# A minibinder on the helices and loop of a Bradymonadales transcriptional repressor

The surface covered by this 73-residue minibinder had two parts. On one side, the target, a transcriptional repressor from Bradymonadales, presented helices with exposed tyrosines among charged side chains. On the other lay a polar, glycine-rich loop.

Target sequence: MAVSANPNEEQVADAMSSFHERLQEAGLKSTKQRDIIVETFFRLDKHISAEELLDEVRQEQPKIGYATVYRTLKLLVEQNFALPKNFGDGQTRYDPIHDQDPNHDHLICVDCRRIIEFNDEILAARMTEVAQDLGFSLRRKKIELYAECTKKVCEFRQ

Starting binder sequence: PRVMNEAEQEKLIEIFQDFFEADDPEVSDEQTIIDLLEMLANRAENYIIPASVIRELIRRLIDFIRRQLRARQ

Structure prediction before any mutation:
Amino acid sequence: MAVSANPNEEQVADAMSSFHERLQEAGLKSTKQRDIIVETFFRLDKHISAEELLDEVRQEQPKIGYATVYRTLKLLVEQNFALPKNFGDGQTRYDPIHDQDPNHDHLICVDCRRIIEFNDEILAARMTEVAQDLGFSLRRKKIELYAECTKKVCEFRQ
Amino acid sequence: PRVMNEAEQEKLIEIFQDFFEADDPEVSDEQTIIDLLEMLANRAENYIIPASVIRELIRRLIDFIRRQLRARQ
Repeated sequence: MAVSANPNEEQVADAMSSFHERLQEAGLKSTKQRDIIVETFFRLDKHISAEELLDEVRQEQPKIGYATVYRTLKLLVEQNFALPKNFGDGQTRYDPIHDQDPNHDHLICVDCRRIIEFNDEILAARMTEVAQDLGFSLRRKKIELYAECTKKVCEFRQ
Repeated sequence: PRVMNEAEQEKLIEIFQDFFEADDPEVSDEQTIIDLLEMLANRAENYIIPASVIRELIRRLIDFIRRQLRARQ
């Protein structure tokens, strides 16, 4: 229905299609409420808590409850569309995983809780080799590094 | 962790009630209890939750369980 000239809207449409395909492969179905929550999550495309996502969804769908959002986020995590992070700020926060972006590797600072995206071609190539050595063709990878800040004062420390 | 302020306390109680009232036929009573306990454990890692709030949440959880047990008779 919508014709999007906004690159974000095209990316969201691609993510929604990938999500529905993954559900169909798993024998799962989606609901209108779930689709609205998932679409909003991908559109915001930021580090977000269940409560923050609920607030955004309620701007258009005021009857949606916390439980529905929470369970939708759990489904997204289970199907590898969201990455949960607990950083000591009082809430689990979720990052969207865009299904076809090989640049979804993350470094998480254990001190300041910042998530830094990276793409290292040598590391990616090595992971492909590991799969090949074990007799498999690598289809996707997901690498998370948990690290301490090396500066005396972390620029991102809150 | 810091002490959960009054607004956060009220929100947590509302969240519990919302789980009990959610109309999702694919989710069992047992899974609802598990989801709530997991959520509470995560909050407790990062907040100091006042004992009065914990008691209220436990009371509501017990009431929910009792209602579900009665409904199975």

All structures and effects on binding described here were computed rather than measured.

From the binder's first helix, Ile15, Asp18 and Phe19 gathered around target Tyr66. Its second helix supplied salt bridges, from Asp35 to target Arg71 and Lys74, from Glu38 to target Lys74, and from Arg43 to target Glu51. Binder Asn46 and Tyr47 rested on target Gly90. Each design was made from, and compared with, the best design so far. Residues below belong to the binder unless assigned to the target.

## Tyrosine 47 to asparagine

This mutation left predicted binding essentially unchanged. The loop tyrosine had lain against target Gly90, whereas asparagine only grazed target Asp89 and Gly90, suggesting that the ring contributed little. The starting design was retained.

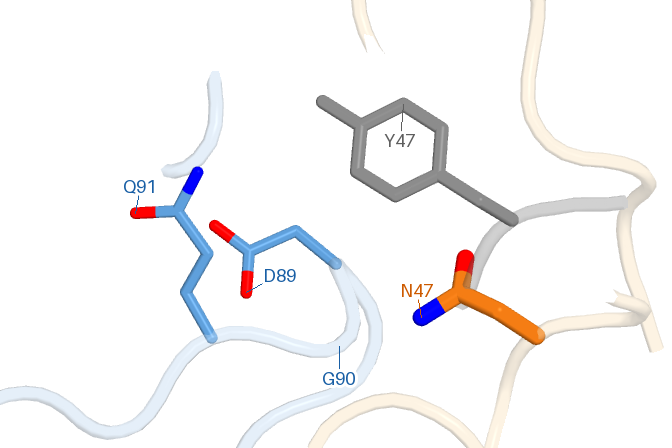
Tyrosine 47 to asparagine near target Asp89, Gly90 and Gln91, with the old side chain gray, the new one orange and target residues blue. Each close-up shows one of several predicted models, with close polar atoms joined by dashes; the text counts only contacts that most of the models share.

## Aspartate 18 to leucine, alanine 22 to methionine, arginine 43 to tyrosine

Together, these mutations were predicted to diminish binding. Leu18 could not reproduce aspartate's hydrogen bonds to the backbone of target Tyr66 and Ala67, and Tyr43 lost arginine's links to target Glu51 and Tyr66. The binder shifted, and new contacts, including Met22 against target Arg58 and Lys63, apparently did not compensate.

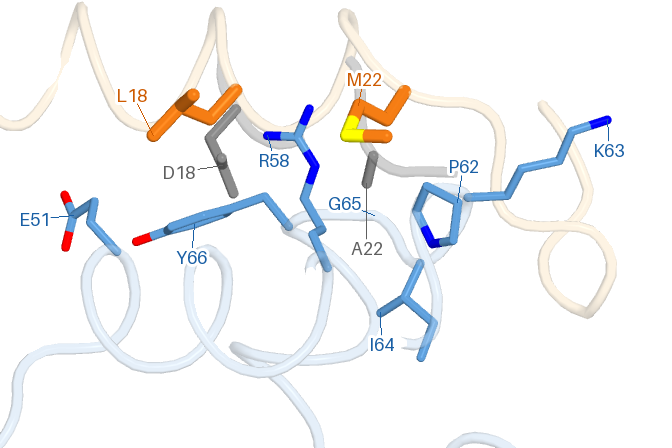
Aspartate 18 to leucine and alanine 22 to methionine near target Glu51, Arg58, Lys63 and Tyr66, with the old binder superimposed on the new pose.

## Asparagine 42 to glutamate, asparagine 46 to phenylalanine, tyrosine 47 to asparagine

This design was a better predicted binder, and all three mutations were carried forward. Position 42, in the second helix, previously had no stable partner but now formed a hydrogen bond with target Tyr70 and a salt bridge with target Lys74. Position 46 exchanged target Gly90 for target Asn86, while Asn47 made little contact. Glutamate's reach and charge plausibly helped, although its contribution was not isolated.

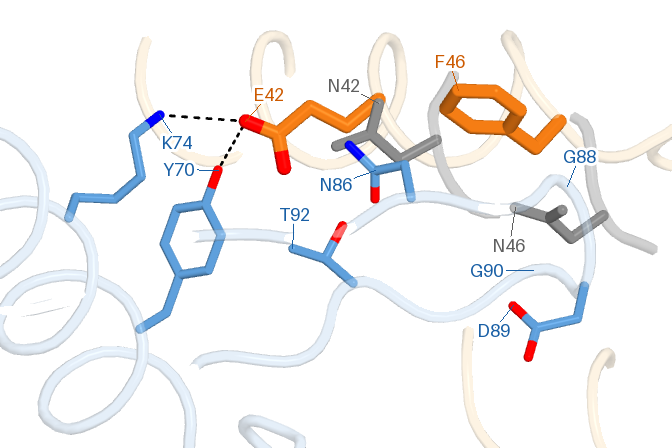
Asparagine 46 to phenylalanine and asparagine 42 to glutamate beside target Tyr70, Lys74, Asn86 and Gly90.

## Arginine 2 to tryptophan, aspartate 18 to tyrosine, phenylalanine 46 to histidine

Predicted binding diminished sharply with this combination. Tyr18 touched target Tyr66 but lacked aspartate's backbone hydrogen bonds, and Glu42 and Arg43 lost their bonds to the target tyrosines. These losses seemed likelier causes than Trp2, at a position of marginal contact, or His46, which still met target Asn86.

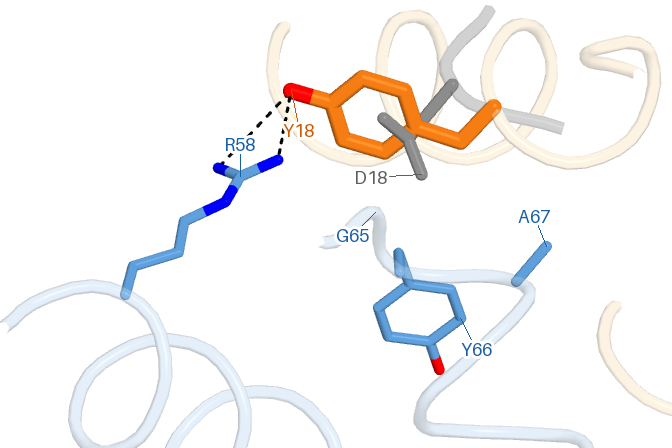
Aspartate 18 to tyrosine beside target Gly65, Tyr66 and Ala67.

## Lysine 11 to glutamate, phenylalanine 19 to leucine, valine 27 to alanine

The result was a much poorer predicted binder that could not be placed reliably on the target. Lys11 had contacted target Glu51, Phe19 had spanned target Tyr66, Ala67 and Tyr70, and Val27 had leaned on target Arg71. Charge repulsion and reduced hydrophobic cover could both have contributed.

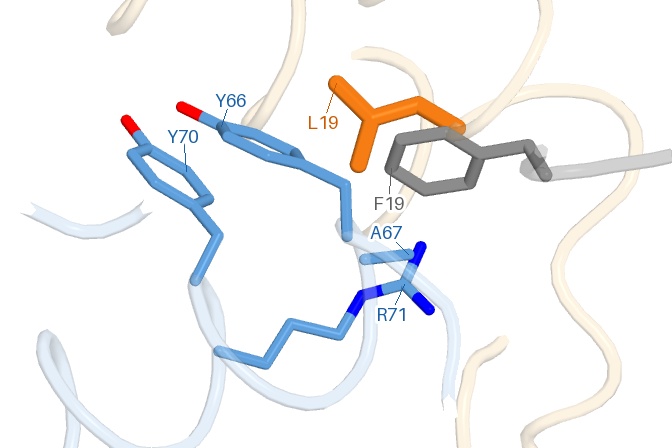
Phenylalanine 19 to leucine with target Tyr66, Ala67, Tyr70 and Arg71.

## Arginine 2 to threonine, isoleucine 15 to methionine, threonine 32 to alanine

These mutations were predicted to diminish binding greatly. Met15 kept isoleucine's contact with target Tyr66 and also reached target Glu51, while positions 2 and 32 gave up only glancing contacts. Arg43 lost its hydrogen bond to target Tyr66, but such modest changes did not fully explain the drop.

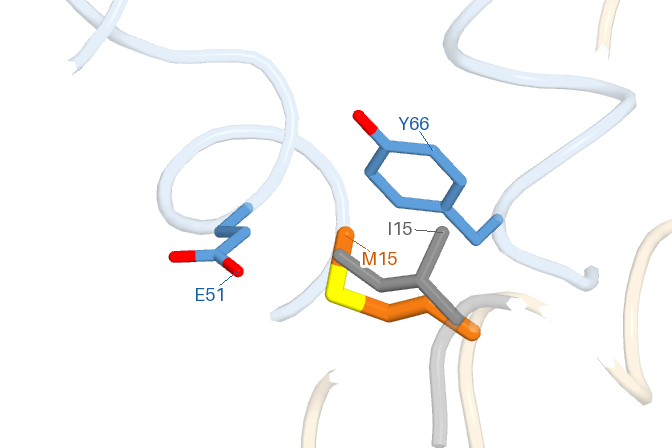
Isoleucine 15 to methionine beside target Glu51 and Tyr66.

## Valine 27 to glutamate

Glutamate at this loop position made a poorer predicted binder. Like valine, it lay against target Arg71, yet the opposite charges formed no salt bridge. Asp18 also lost its hydrogen bond to the backbone of target Ala67, a possible source of the penalty.

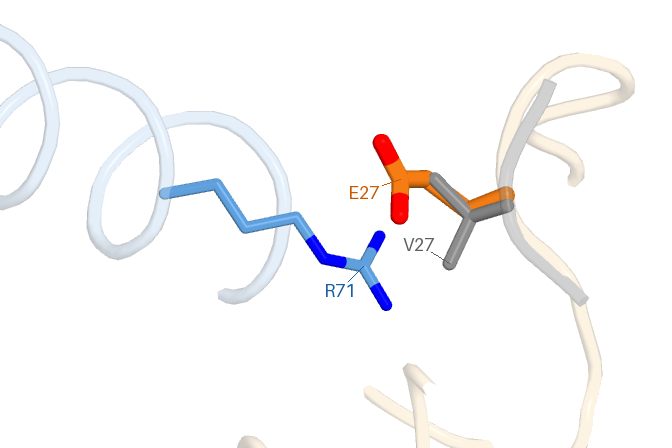
Valine 27 to glutamate beside target Arg71.

## Glutamate 14 to aspartate, phenylalanine 46 to glutamine

This pair was predicted to boost binding and gave the new best design so far. Phenylalanine had simply rested on target Asn86, whereas Gln46 hydrogen-bonded to target Asn86 and Thr92 and fitted against target Gly90 and Gln91. An amide both donates and accepts hydrogen bonds, which probably suited this polar loop. Neither residue at position 14 engaged the target steadily, although an indirect effect remained possible.

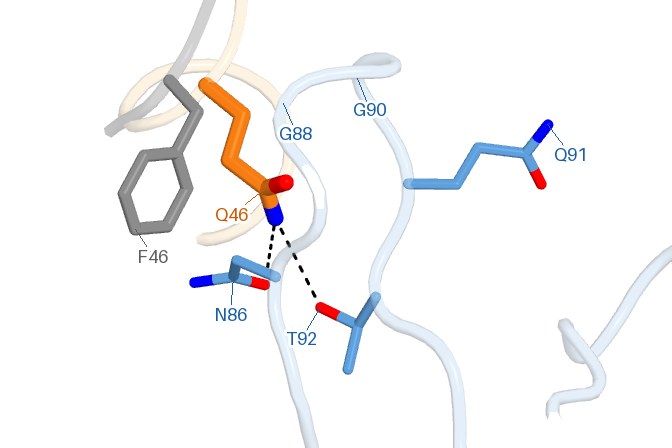
Phenylalanine 46 to glutamine with target Asn86, Gly90, Gln91 and Thr92.

## Aspartate 18 to methionine

On its own, this mutation produced a far poorer predicted binder. Methionine still touched target Tyr66, but the backbone hydrogen bonds disappeared, the binder shifted, and Glu38 lost its salt bridge to target Lys74. Aspartate had probably capped the exposed backbone amides at the start of the target helix, a role unsuited to a nonpolar side chain.

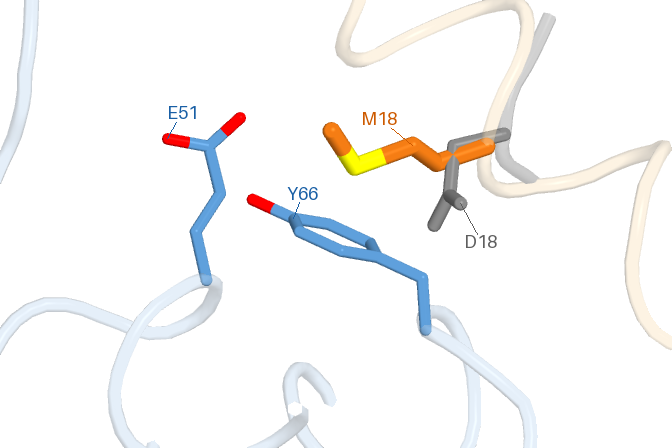
Aspartate 18 to methionine near target Glu51 and Tyr66, with the old binder superimposed on the new pose.

## Alanine 22 to serine

Serine was predicted to diminish binding. The loop alanine had only brushed target Ala67, and the new hydroxyl gained a hydrogen bond to target Arg71. However, Asn47 lost its packing and backbone hydrogen bond with target Gly90, which may have outweighed the gain.

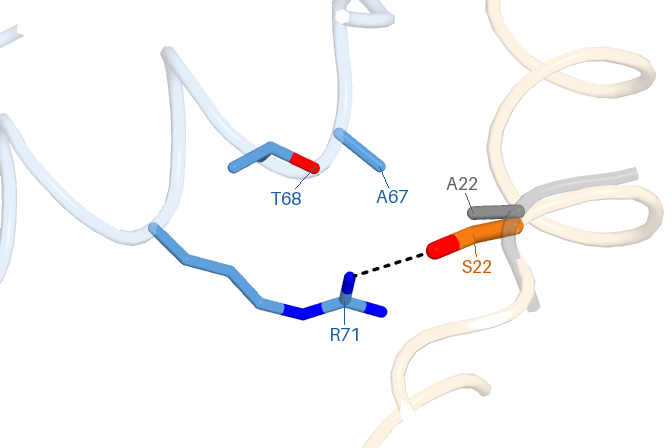
Alanine 22 to serine near target Ala67, Thr68 and Arg71.

## Methionine 39 to tyrosine

A much poorer predicted binder resulted from this mutation in the second helix. Methionine had lain against target Tyr70, and tyrosine reached target Tyr66 as well. Meanwhile, Arg43 lost its bonds to target Glu51 and Tyr66, suggesting that the rigid ring crowded a valuable neighbor.

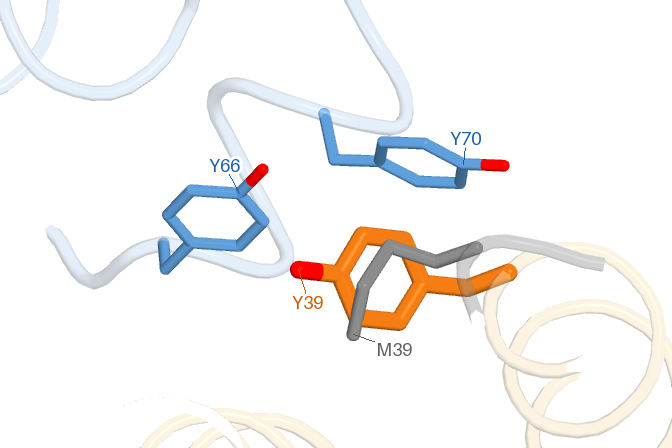
Methionine 39 to tyrosine beside target Tyr66 and Tyr70.

## Glutamine 46 to histidine

With histidine here, predicted binding diminished. The ring stayed against target Asn86 but lost glutamine's hydrogen bonds to target Asn86 and Thr92. Polarity alone appeared insufficient without the appropriate geometry.

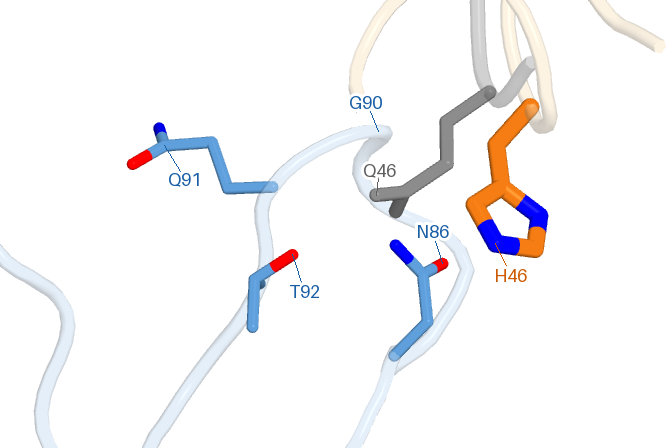
Glutamine 46 to histidine with target Asn86, Gly90, Gln91 and Thr92.

## Glutamine 46 to asparagine

Asparagine also gave a poorer predicted binder. It offered the same amide on a chain one methylene shorter and merely skimmed target Asn86 and Gly90. Glutamine's hydrogen bonds therefore seemed to depend on its reach.

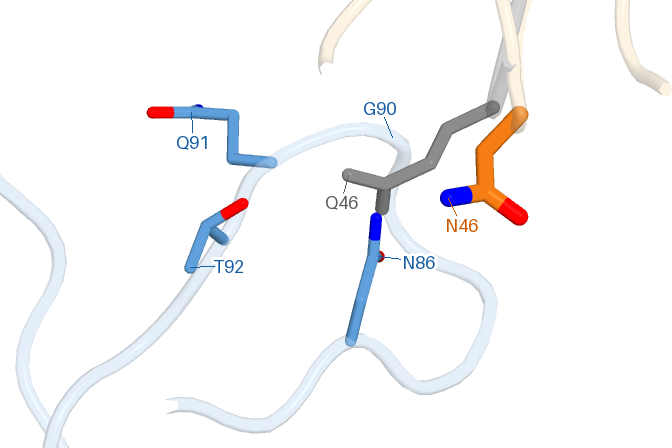
Glutamine 46 to asparagine with target Asn86, Gly90, Gln91 and Thr92.

## Isoleucine 15 to arginine, aspartate 18 to valine, glutamate 38 to histidine

This combination was predicted to diminish binding severely, and no dependable arrangement of the complex emerged. It replaced a hydrophobic partner of target Tyr66, the carboxylate that bound the target backbone, and an acidic partner of target Lys74. Losing Asp18 might have sufficed, but the effects could not be separated.

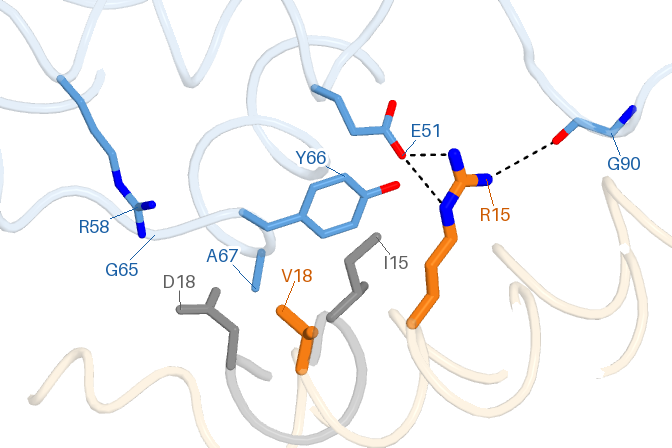
Isoleucine 15 to arginine and aspartate 18 to valine with target Glu51, Gly65, Tyr66 and Ala67.

## Lysine 11 to phenylalanine, phenylalanine 19 to glutamine

The design was a far poorer predicted binder, with an uncertain position on the target. Lys11 had touched target Glu51, and Phe19 had covered target Tyr66, Ala67, Tyr70 and Arg71. A polar amide was probably a weak substitute for that broad ring, although Phe19 was never mutated alone.

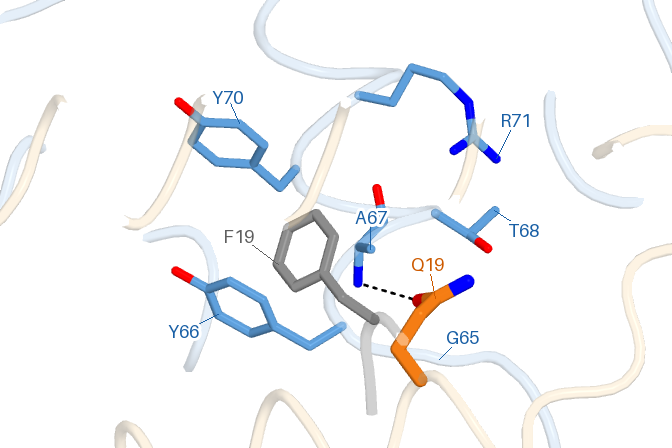
Phenylalanine 19 to glutamine with target Tyr66, Ala67, Tyr70 and Arg71.

## Glutamate 42 to tyrosine

Tyrosine greatly diminished predicted binding. It found no lasting contact to replace glutamate's hydrogen bond to target Tyr70. One helical turn away, Gln46 lost its bond to target Thr92, so Glu42 may also have helped seat this end of the helix.

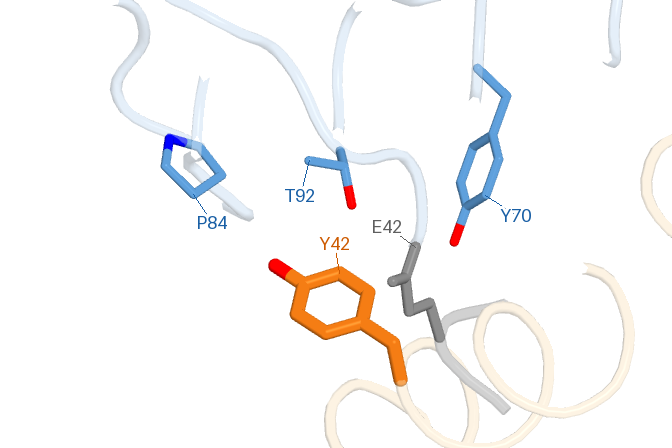
Glutamate 42 to tyrosine near target Tyr70, Pro84 and Thr92.

## Valine 27 to serine, glutamate 38 to phenylalanine, glutamine 46 to histidine

These mutations yielded a much poorer predicted binder. Ser27 traded packing on target Arg71 for a hydrogen bond, Phe38 gave up the salt bridge to target Lys74, and His46 bonded to target Asn86 but not target Thr92. Asn47 also released target Gly90. Histidine alone had cost less, suggesting that the other mutations added to the penalty.

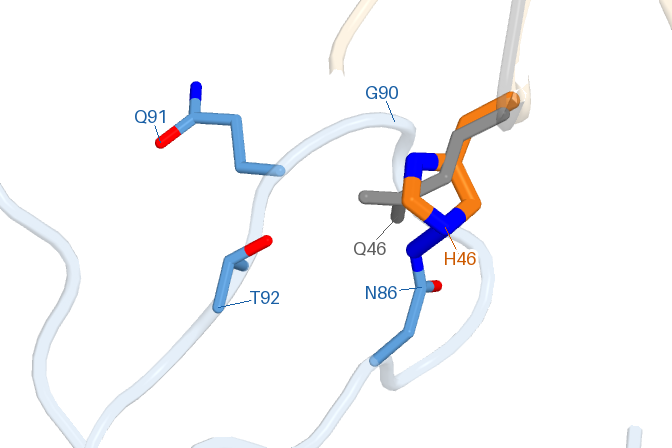
Glutamine 46 to histidine beside target Asn86, Gly90, Gln91 and Thr92.

## Alanine 22 to leucine

Leucine was predicted to diminish binding substantially. Despite its size, it only grazed target Ala67, as alanine had, and target Thr68. Phe19 lost contact with target Arg71, and Asn47 no longer packed against target Gly90. The bulk may have disturbed the fit, although the contacts left the size of the effect unexplained.

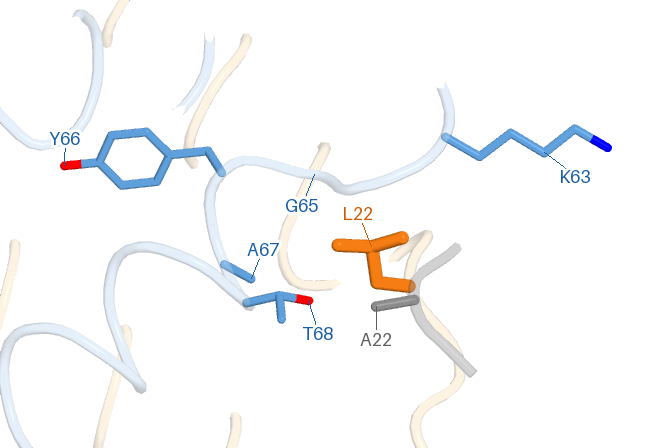
Alanine 22 to leucine near target Tyr66, Ala67 and Thr68.

## Leucine 36 to alanine

This mutation in the second helix was predicted to boost binding and was kept. Neither side chain had a stable partner on the target. Asp35 gained packing against target Arg71, while Phe19 and Thr32 lost interactions with that residue and Glu38 lost its salt bridge. The contacts did not explain the improvement, which may have reflected repacking within the binder.

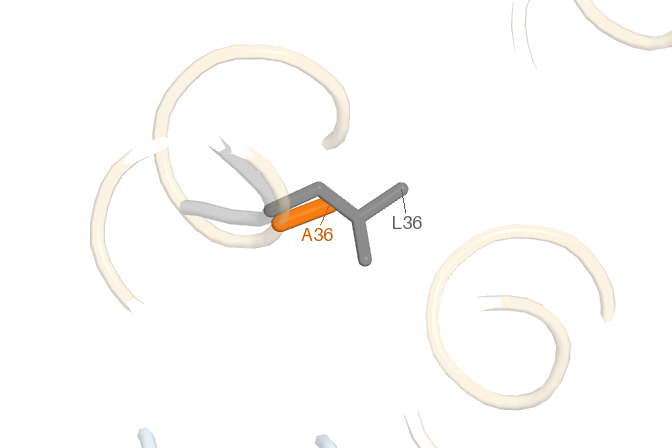
Leucine 36 to alanine, with no target residue close enough to be drawn.

## What this target wants from a binder

The design containing Ala36 was the best overall, a far better predicted binder than the start, with a confidently modelled interface. It also carried Asp14, Glu42, Gln46 and Asn47 from earlier designs.

Final binder sequence: PRVMNEAEQEKLIDIFQDFFEADDPEVSDEQTIIDALEMLAERAEQNIIPASVIRELIRRLIDFIRRQLRARQ

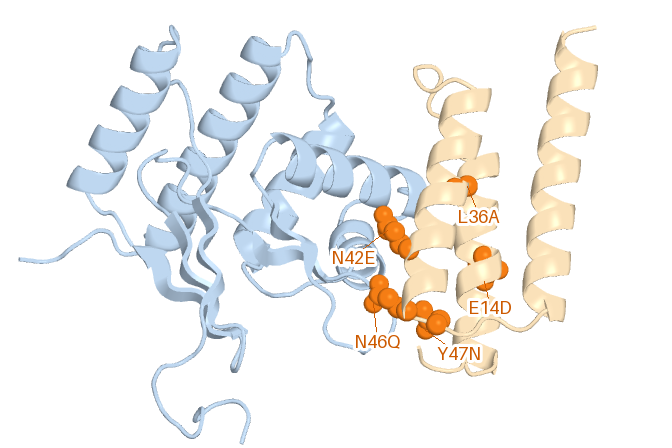
The final complex, with the target pale blue, the binder pale orange and side chains that differ from the start shown as orange spheres.

On the target's helical surface, the predictions favored aspartate at binder position 18 to hydrogen-bond with the backbone of target Tyr66 and Ala67. Around the target tyrosines they favored flexible, hydrophobic Met39, along with Ile15 and aromatic Phe19, although the latter two were changed only in combinations. Complementary charges bordered this patch, with Asp35 facing target Arg71, Glu42 reaching target Tyr70 and Lys74, and Arg43 facing target Glu51. At the target's polar loop, Gln46 offered the preferred length and hydrogen bonding.

The predictions also favored small alanines at positions 22 and 36, and valine over glutamate at 27. They argued against nonpolar or aromatic replacements for Asp18, tyrosine at 39 or 42, and a shorter amide or a ring at 46. An added contact was of little predicted value when established hydrogen bonds were lost elsewhere.